# Minibinder design against an Actinomycetes class I SAM-dependent methyltransferase

The target was a class I SAM-dependent methyltransferase from Actinomycetes.

Target sequence: MSAPTDVPDLVTRALDLSRQEGFITATRHETGRLLATLAASRQGTLAELGTGCGVGSAWISSGTGGDARVVTAELDPGLAQKVQDIFAETSGVEVIAGDWTALEQYAPFALLFVDVRDVKGSVEAVCDLMEPGGMVVLDDFTPCESWPPIFEGRVDVMREQWLTDPRFTAVEVMVSADSSVLIATRR

Starting binder sequence: MTRAERILKELRELIKEFREEYGGDASPFEVEYDPKYGAHDNIRVRAPDGDQELLEELMRRFDER

Co-folded model of the target and the binder:
């Protein structure tokens, strides 16, 4: 796939923190560029459930249109502070030290990146967080060519549910040879 | 197998190789995995005594795989 080699400065700083803190996993560039592209078309409140070292939120922030608010939640208060420091000169980005439920007070969301397993499996809970027309991004699916979707020899019920729930218009997008993302717009 | 489970397997294999090359006793690294979170930022490695150089070497080798 074709992509620029440069990444936003905020993303570089979040990736540096990720390496310093020993995190093996961080939001992939492919997912990050998708998030930034979607963020560029949204106004209102944008959110990430599960901040980590801030890579996902840095991508979202880098794509915002100027009056978008970015909120994210991280359980580890020391990590939350380090991520907040990355955004110290960026207006409109708030890192909450706490469980993802601390973000409910900021709903409804125009864009929501979900990286918390309990929430990823609940279309209803996510729908309740979204404004009409708001977009949800769910990462970390293994591409398959079948319908219904198959994972490890069984129907991937969560993926099927997201792709068929009448409260959303959804699509699966392959972002790399081994990974796909679900994008769902609340009706 | 989830992406996190695949990464954990590869990471543990790398730590084993590292131990063999390093010539040490039991693995010096601690691997933390919180399955309540998705694949992003849910797997963390710590080097003993905060040895940042050792941590960075492991991270570099993992990136090369």
């Amino acid at each position: 796939m074709s992509a620029p080699t440069d990444v936003p400065d905020l993303v570089t700083r979040a990736l540096d923190l990720s390496r310093q803190e020993g995190f093996i996993t961080a939001t992939r560039h492919e997912t990050g560029r998708l998030l930034a592209t979607l963020a560029a078309s949204r106004q209102g409140t944008l959110a990430e459930l599960g901040t980590g070292c801030g890579v996902g939120s840095a991508w979202i922030s880098s794509g915002t249109g100027g009056d978008a608010r970015v909120v994210t939640a991280e359980l580890d208060p020391g990590l939350a502070q380090k991520v907040q420091d990355i955004f110290a000169e960026t207006s409109g980005v708030e890192v909450i030290a706490g469980d993802w439920t601390a973000l409910e007070q900021y709903a409804p969301f125009a864009l929501l990146f979900v990286d918390v397993r309990d929430v990823k499996g609940s279309v209803e809970a996510v729908c309740d967080l979204m404004e009409p027309g708001g977009m949800v991004v769910l990462d970390d699916f293994t591409p398959c060519e079948s319908w219904p979707p198959i994972f490890e020899g069984r129907v991937d019920v969560m993926r099927e549910q997201w792709l068929t729930d009448p409260r959303f218009t959804a699509v699966e997008v392959m972002v790399s040879a081994d990974s796909s993302v679900l994008i769902a717009t609340r009706r | 197998m989830t992406r996190a489970e695949r990464i954990l397997k590869e990471l543990r294999e790398l730590i084993k190789e590292f131990r063999e090359e390093y010539g040490g006793d039991a693995s010096p690294f601690e691997v933390e995995y919180d399955p309540k979170y998705g694949a992003h930022d849910n797997i963390r490695v710590r080097a003993p005594d905060g040895d940042q150089e050792l941590l960075e070497e492991l991270m570099r080798r993992f990136d090369e795989r």

All structures were computer models, and all effects on binding were predicted from them rather than measured.

## M1H/Y33F/D41A/R44Y

M1H/Y33F/D41A/R44Y underperformed the starting design in silico. In the binder's loop, Ala41 lost Asp41's backbone hydrogen bonding to target Thr25. On the second strand, Tyr44 still touched target Phe23 but gave up arginine's salt bridge to target Glu21. Either loss may have mattered, as may that of Met1's backbone hydrogen bond to target Glu152.

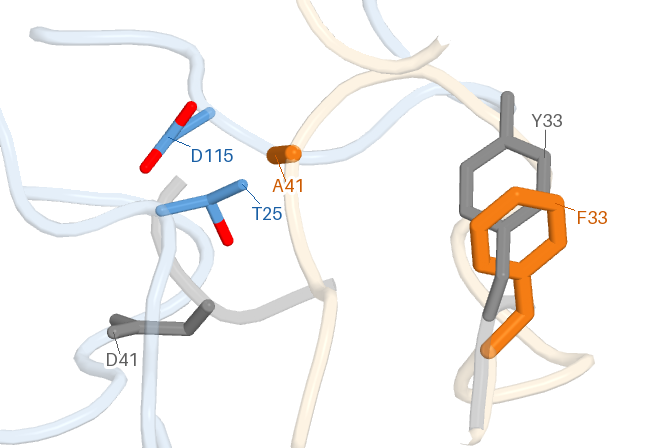
D41A and Y33F near target Thr25 and Asp115, with the old binder overlaid on the new pose, old side chains gray, new ones orange and target residues blue. Only one of the repeated predictions is pictured each time, with dashes for its possible hydrogen bonds; only those that persist from model to model count as bonds in the text.

## P35E/D41M/R44Y/F62Y

P35E/D41M/R44Y/F62Y was predicted to impair binding severely. The candidate could not be placed reliably, so its contacts were unknown. It again removed binder Asp41 and Arg44, and added a hydroxyl to the second helix's Phe62, which had rested against the nonpolar target Ile24.

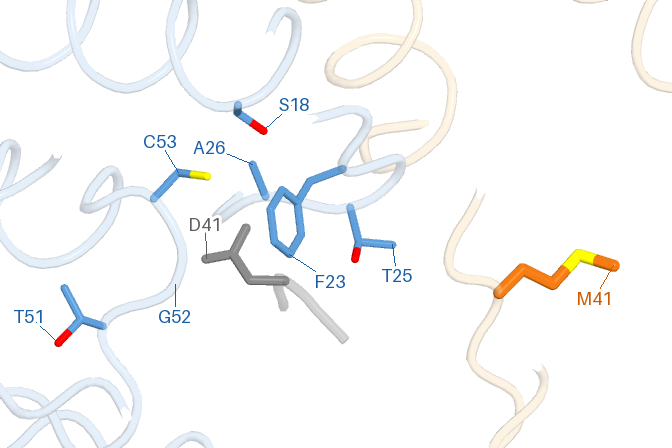
D41M overlaid on the earlier pose, near target Phe23, Thr25 and Gly52.

## R3Q/H40V

With R3Q/H40V, predicted binding was essentially unchanged, and the starting design remained the running best. Binder His40 had lain against target Ala26, Thr27 and Asp115 and hydrogen-bonded to Asp139, whereas valine only grazed target Asp140. Either histidine contributed little, or removing binder Arg3's positive charge beside target Arg28 offset the loss.

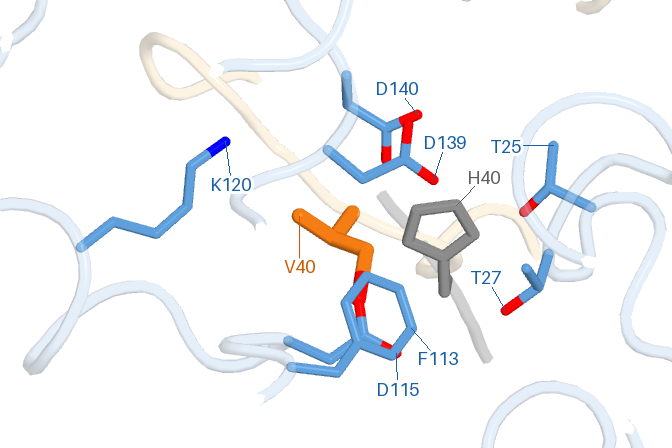
H40V near target Thr27, Asp115, Asp139 and Asp140.

## P35T/K36E/I43M/L55G

P35T/K36E/I43M/L55G was expected to be a much weaker binder, and no dependable complex emerged. Binder Ile43, on the second strand, had met target Ile24 through both backbone and side chain, while binder Leu55 had covered target Gly22. Glycine at 55 may have removed that cover and loosened the second helix.

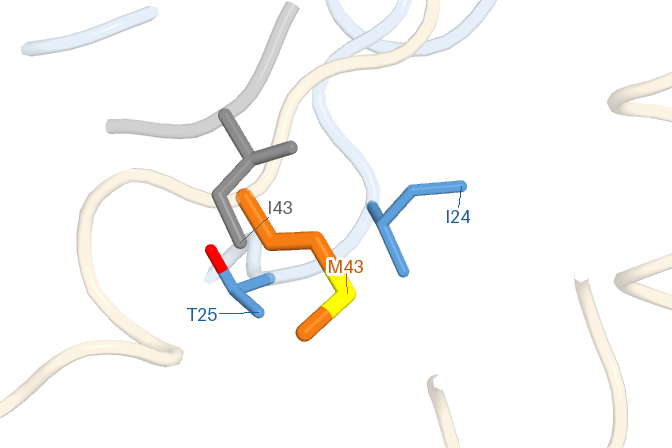
I43M beside target Ile24 and Thr25.

## M1N/P35D/A39T/I43Y

M1N/P35D/A39T/I43Y reduced predicted binding. Binder Asp35 gained a salt bridge to target Arg117, but neighboring Lys36 lost its backbone hydrogen bond to that residue. Binder Tyr43 kept the backbone pairing with target Ile24 without isoleucine's close packing, and Thr39 lost alanine's contact with target Asp140. The new charge pair apparently could not compensate.

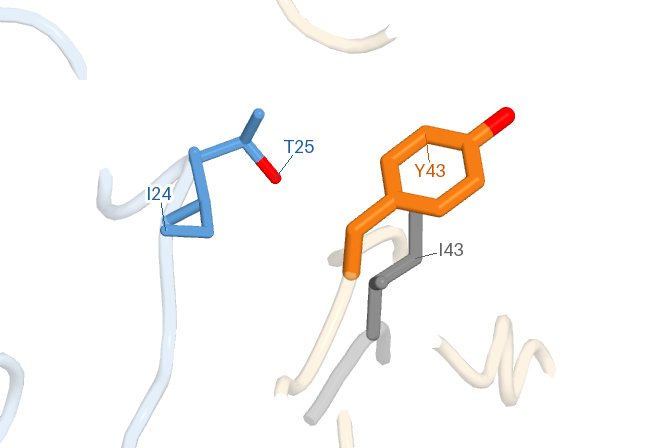
I43Y beside target Ile24 and Thr25.

## V45G/M59D

V45G/M59D underperformed by a wide margin in silico, leaving the binding mode uncertain. Binder Val45 on the second strand and Met59 on the second helix had both contacted target Gly22 and Ile24. Glycine favors strands poorly and aspartate is costly to bury, so either could have disrupted this patch.

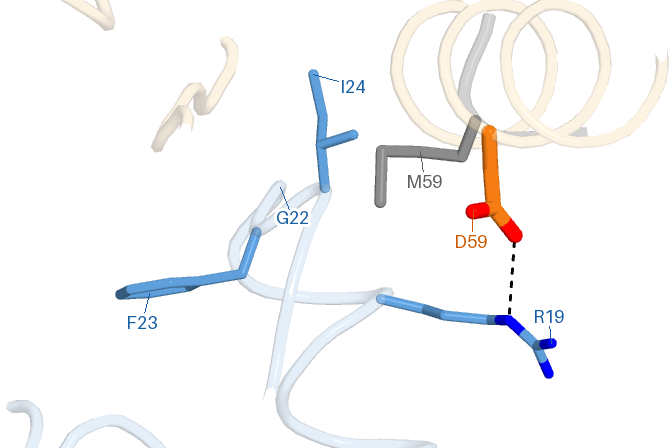
M59D near target Arg19, Gly22 and Ile24.

## R6N/V45R

Predicted binding fell sharply with R6N/V45R, and no trustworthy placement was found. Binder Arg6 had made no consistent target contact, which made Val45 the likelier sensitive site. A long, charged arginine probably fitted poorly where valine had nestled against target Ile24.

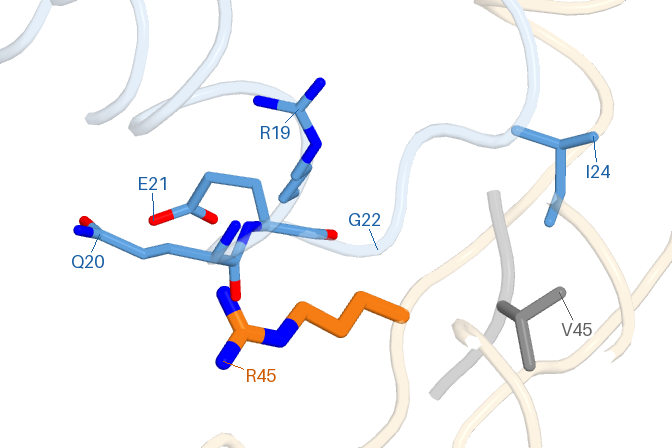
V45R overlaid on the earlier pose, near target Arg19, Gly22 and Ile24.

## I7E/Y33F/V45S/D63L

I7E/Y33F/V45S/D63L was predicted to weaken binding greatly, and its interface remained unresolved. Binder Ile7, in the first helix, had leaned on target Thr25, and Val45 on target Ile24. Making both polar plausibly eroded the nonpolar face, although neither substitution was tested alone.

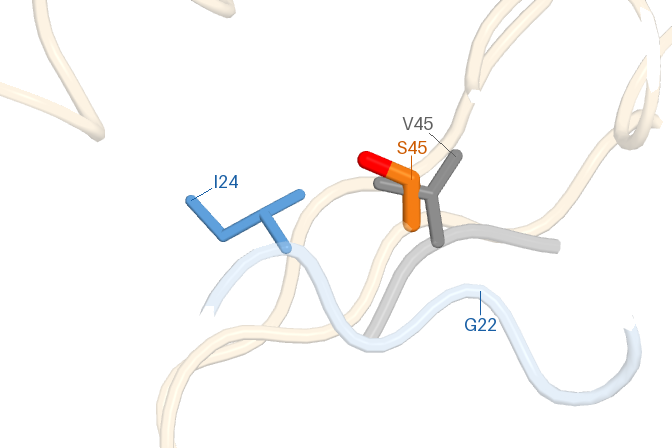
V45S beside target Gly22 and Ile24.

## D41Q/M59L

D41Q/M59L outperformed the starting design in silico and became the running best. Binder Asp41 had contacted target Phe23, Thr25 and Gly52. Glutamine stayed against Gly52 and reached the target backbone at Gly50 with a hydrogen bond, suggesting that a longer, neutral amide suited this loop. Binder Leu59 lay against target Arg19, where methionine had touched Gly22 and Ile24. The gain could not be assigned to either substitution alone.

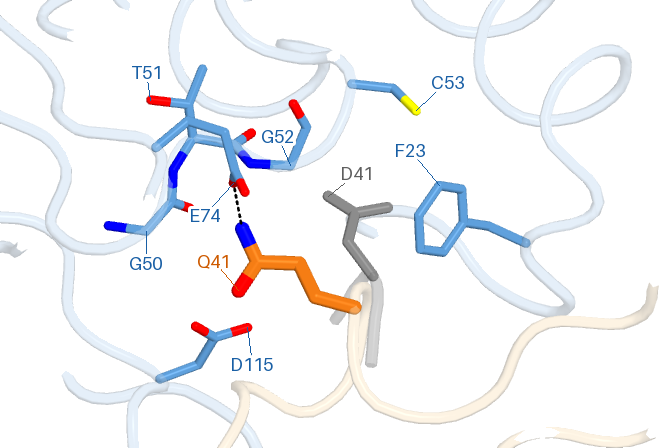
D41Q near target Phe23, Gly50 and Gly52.

## A39I/H40D

A39I/H40D left predicted binding about level with the new running best and was not kept. Binder Ile39 preserved alanine's contacts with target Thr25 and Asp140 but lost the backbone hydrogen bond to Asp115. Binder Asp40 sat against target Ala26 and Thr27 as histidine had, and seemed tolerated despite the like charges of nearby target Asp115 and Asp139.

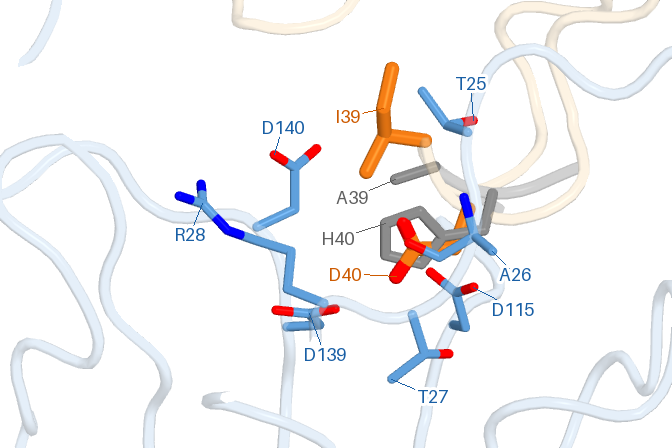
H40D and A39I near target Ala26, Thr27, Asp139 and Asp140.

## R44E/D63N

R44E/D63N was expected to be a far weaker binder and yielded no credible pose. Both replaced residues had formed salt bridges, binder Arg44 with target Glu21 and binder Asp63 with target Arg19. Reversing one charge and neutralizing the other probably spoiled this complementarity.

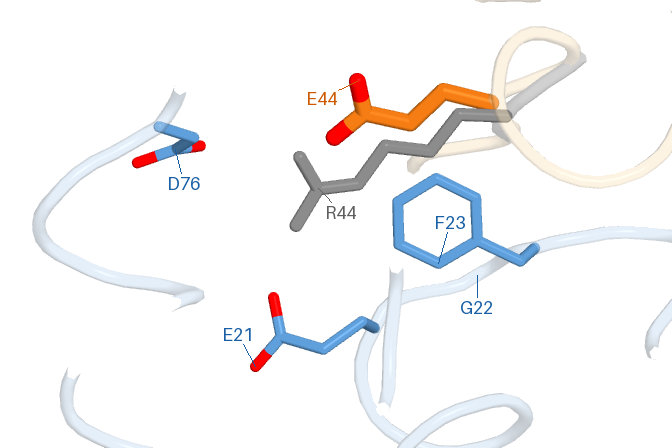
R44E overlaid on the earlier pose, near target Glu21, Phe23 and Asp76.

## I7Y/L14A/Y37R/H40D

I7Y/L14A/Y37R/H40D was predicted to improve binding and was carried forward as the running best. In the binder's loop, Tyr37 had only brushed target Leu75, whereas Arg37 formed a salt bridge with target Glu74. Binder Tyr7 spanned target Ile24 and Thr25, where isoleucine in the previous running best had met only Ile24.

Binder Asp40 now hydrogen-bonded to target Thr27 and, through its backbone, Thr25, while position 14 stayed without a lasting contact. Since H40D had brought no gain alongside A39I, Arg37 and Tyr7 seemed the likelier contributors, though neither was isolated.

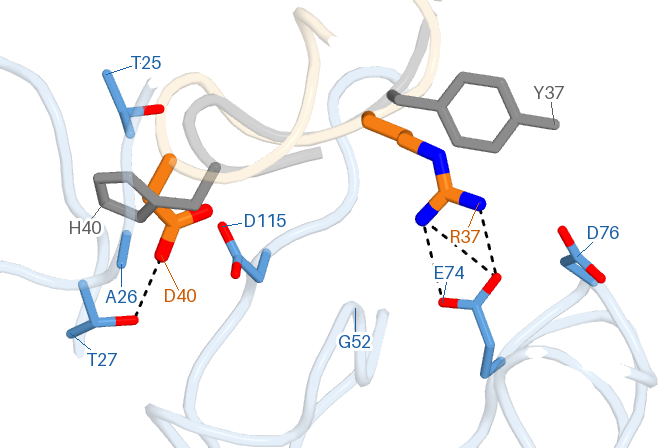
H40D and Y37R near target Thr25, Thr27 and Glu74.

## Y7F/R37L/Q41S/R60E

Y7F/R37L/Q41S/R60E underperformed the running best in silico. Binder Phe7 retained tyrosine's contacts, and position 60 remained peripheral. However, Leu37 lost the salt bridge to target Glu74, and the short Ser41 lost glutamine's hydrogen bonds to target Gly50, Gly52 and Asp115. These polar losses offered the most plausible explanation.

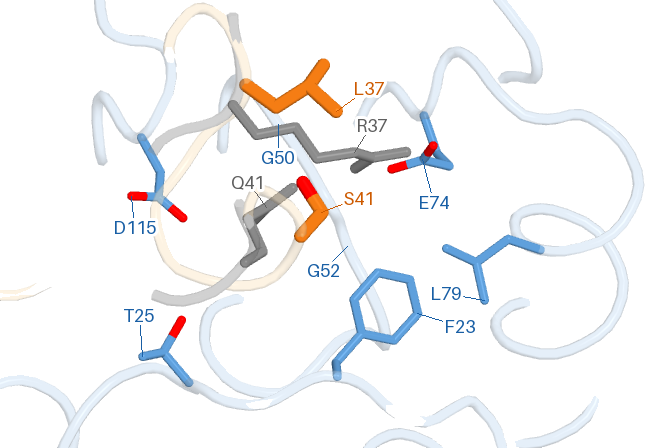
Q41S and R37L near target Gly50, Gly52, Glu74 and Asp115.

## G38K/D40Q/I43F/L55R

Predicted binding was greatly reduced by G38K/D40Q/I43F/L55R, with no reliable structure to show why. Binder Gly38 had paired with the backbone of target Asp115, while binder Asp40, Ile43 and Leu55 had fitted against target Thr27, Ile24 and Gly22, respectively. Every replacement was larger, so crowding was a possible cause.

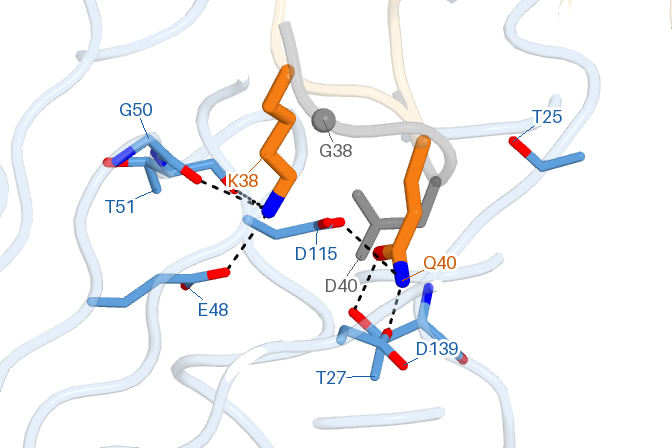
D40Q and G38K near target Thr27, Asp115 and Asp139.

## K36S/G38S

K36S/G38S was predicted to impair binding. Binder Lys36 and Gly38 had made backbone-to-backbone hydrogen bonds with target Arg117 and Asp115, respectively. Both bonds disappeared, although Ser38 still touched Asp115, and binder Asp40 lost contacts with target Thr25 and Thr27. Glycine may have permitted a loop shape that serine disfavored.

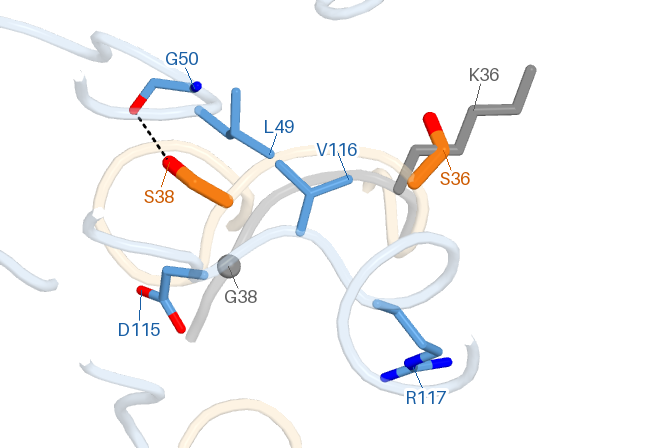
G38S and K36S near target Asp115, Val116 and Arg117.

## The final design: I7Y/L14A/Y37R/H40D/D41Q/M59L

The overall best combined D41Q/M59L with I7Y/L14A/Y37R/H40D. It was predicted to bind far better than the starting design, and its interface was modelled with confidence.

Final binder sequence: MTRAERYLKELREAIKEFREEYGGDASPFEVEYDPKRGADQNIRVRAPDGDQELLEELLRRFDER

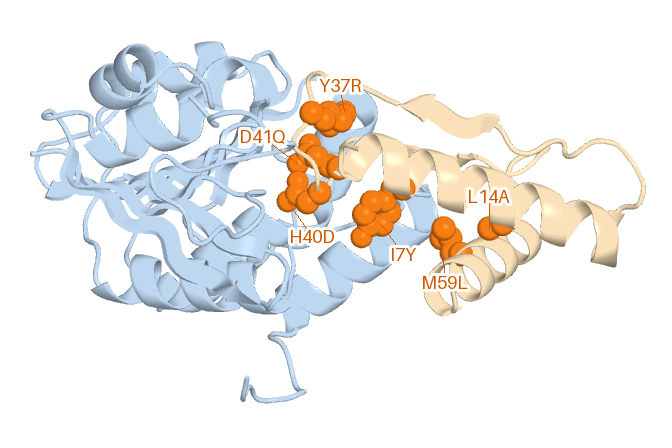
The final complex, with the target pale blue, the binder pale orange and side chains that differ from the start as orange spheres.

## What the predictions favored

The predictions favored a binder strand paired with the backbone of target Gly22 and Ile24, carrying branched, nonpolar Ile43 and Val45. Hydrophobic side chains at binder positions 7, 11, 55 and 62 surrounded this patch. Complementary charges flanked it, binder Arg44 meeting target Glu21 and binder Glu56 and Asp63 meeting target Arg19, against which binder Leu59 also rested.

In the binder's loop, the favored combination was a cation at 37 for target Glu74, glycine at 38, intact backbone bonding at 36 and 38, and a long neutral amide at 41 for target Gly50 and Gly52. Binder position 40 appeared more permissive, accommodating histidine, valine or aspartate.

Because substitutions always came in groups, these preferences remained inferences. On that basis, the predictions argued against glycine or polar residues at binder positions 45 and 55, acids at 7 and 59, bulkier residues at 38 and 43, and giving up the positive charge at 44.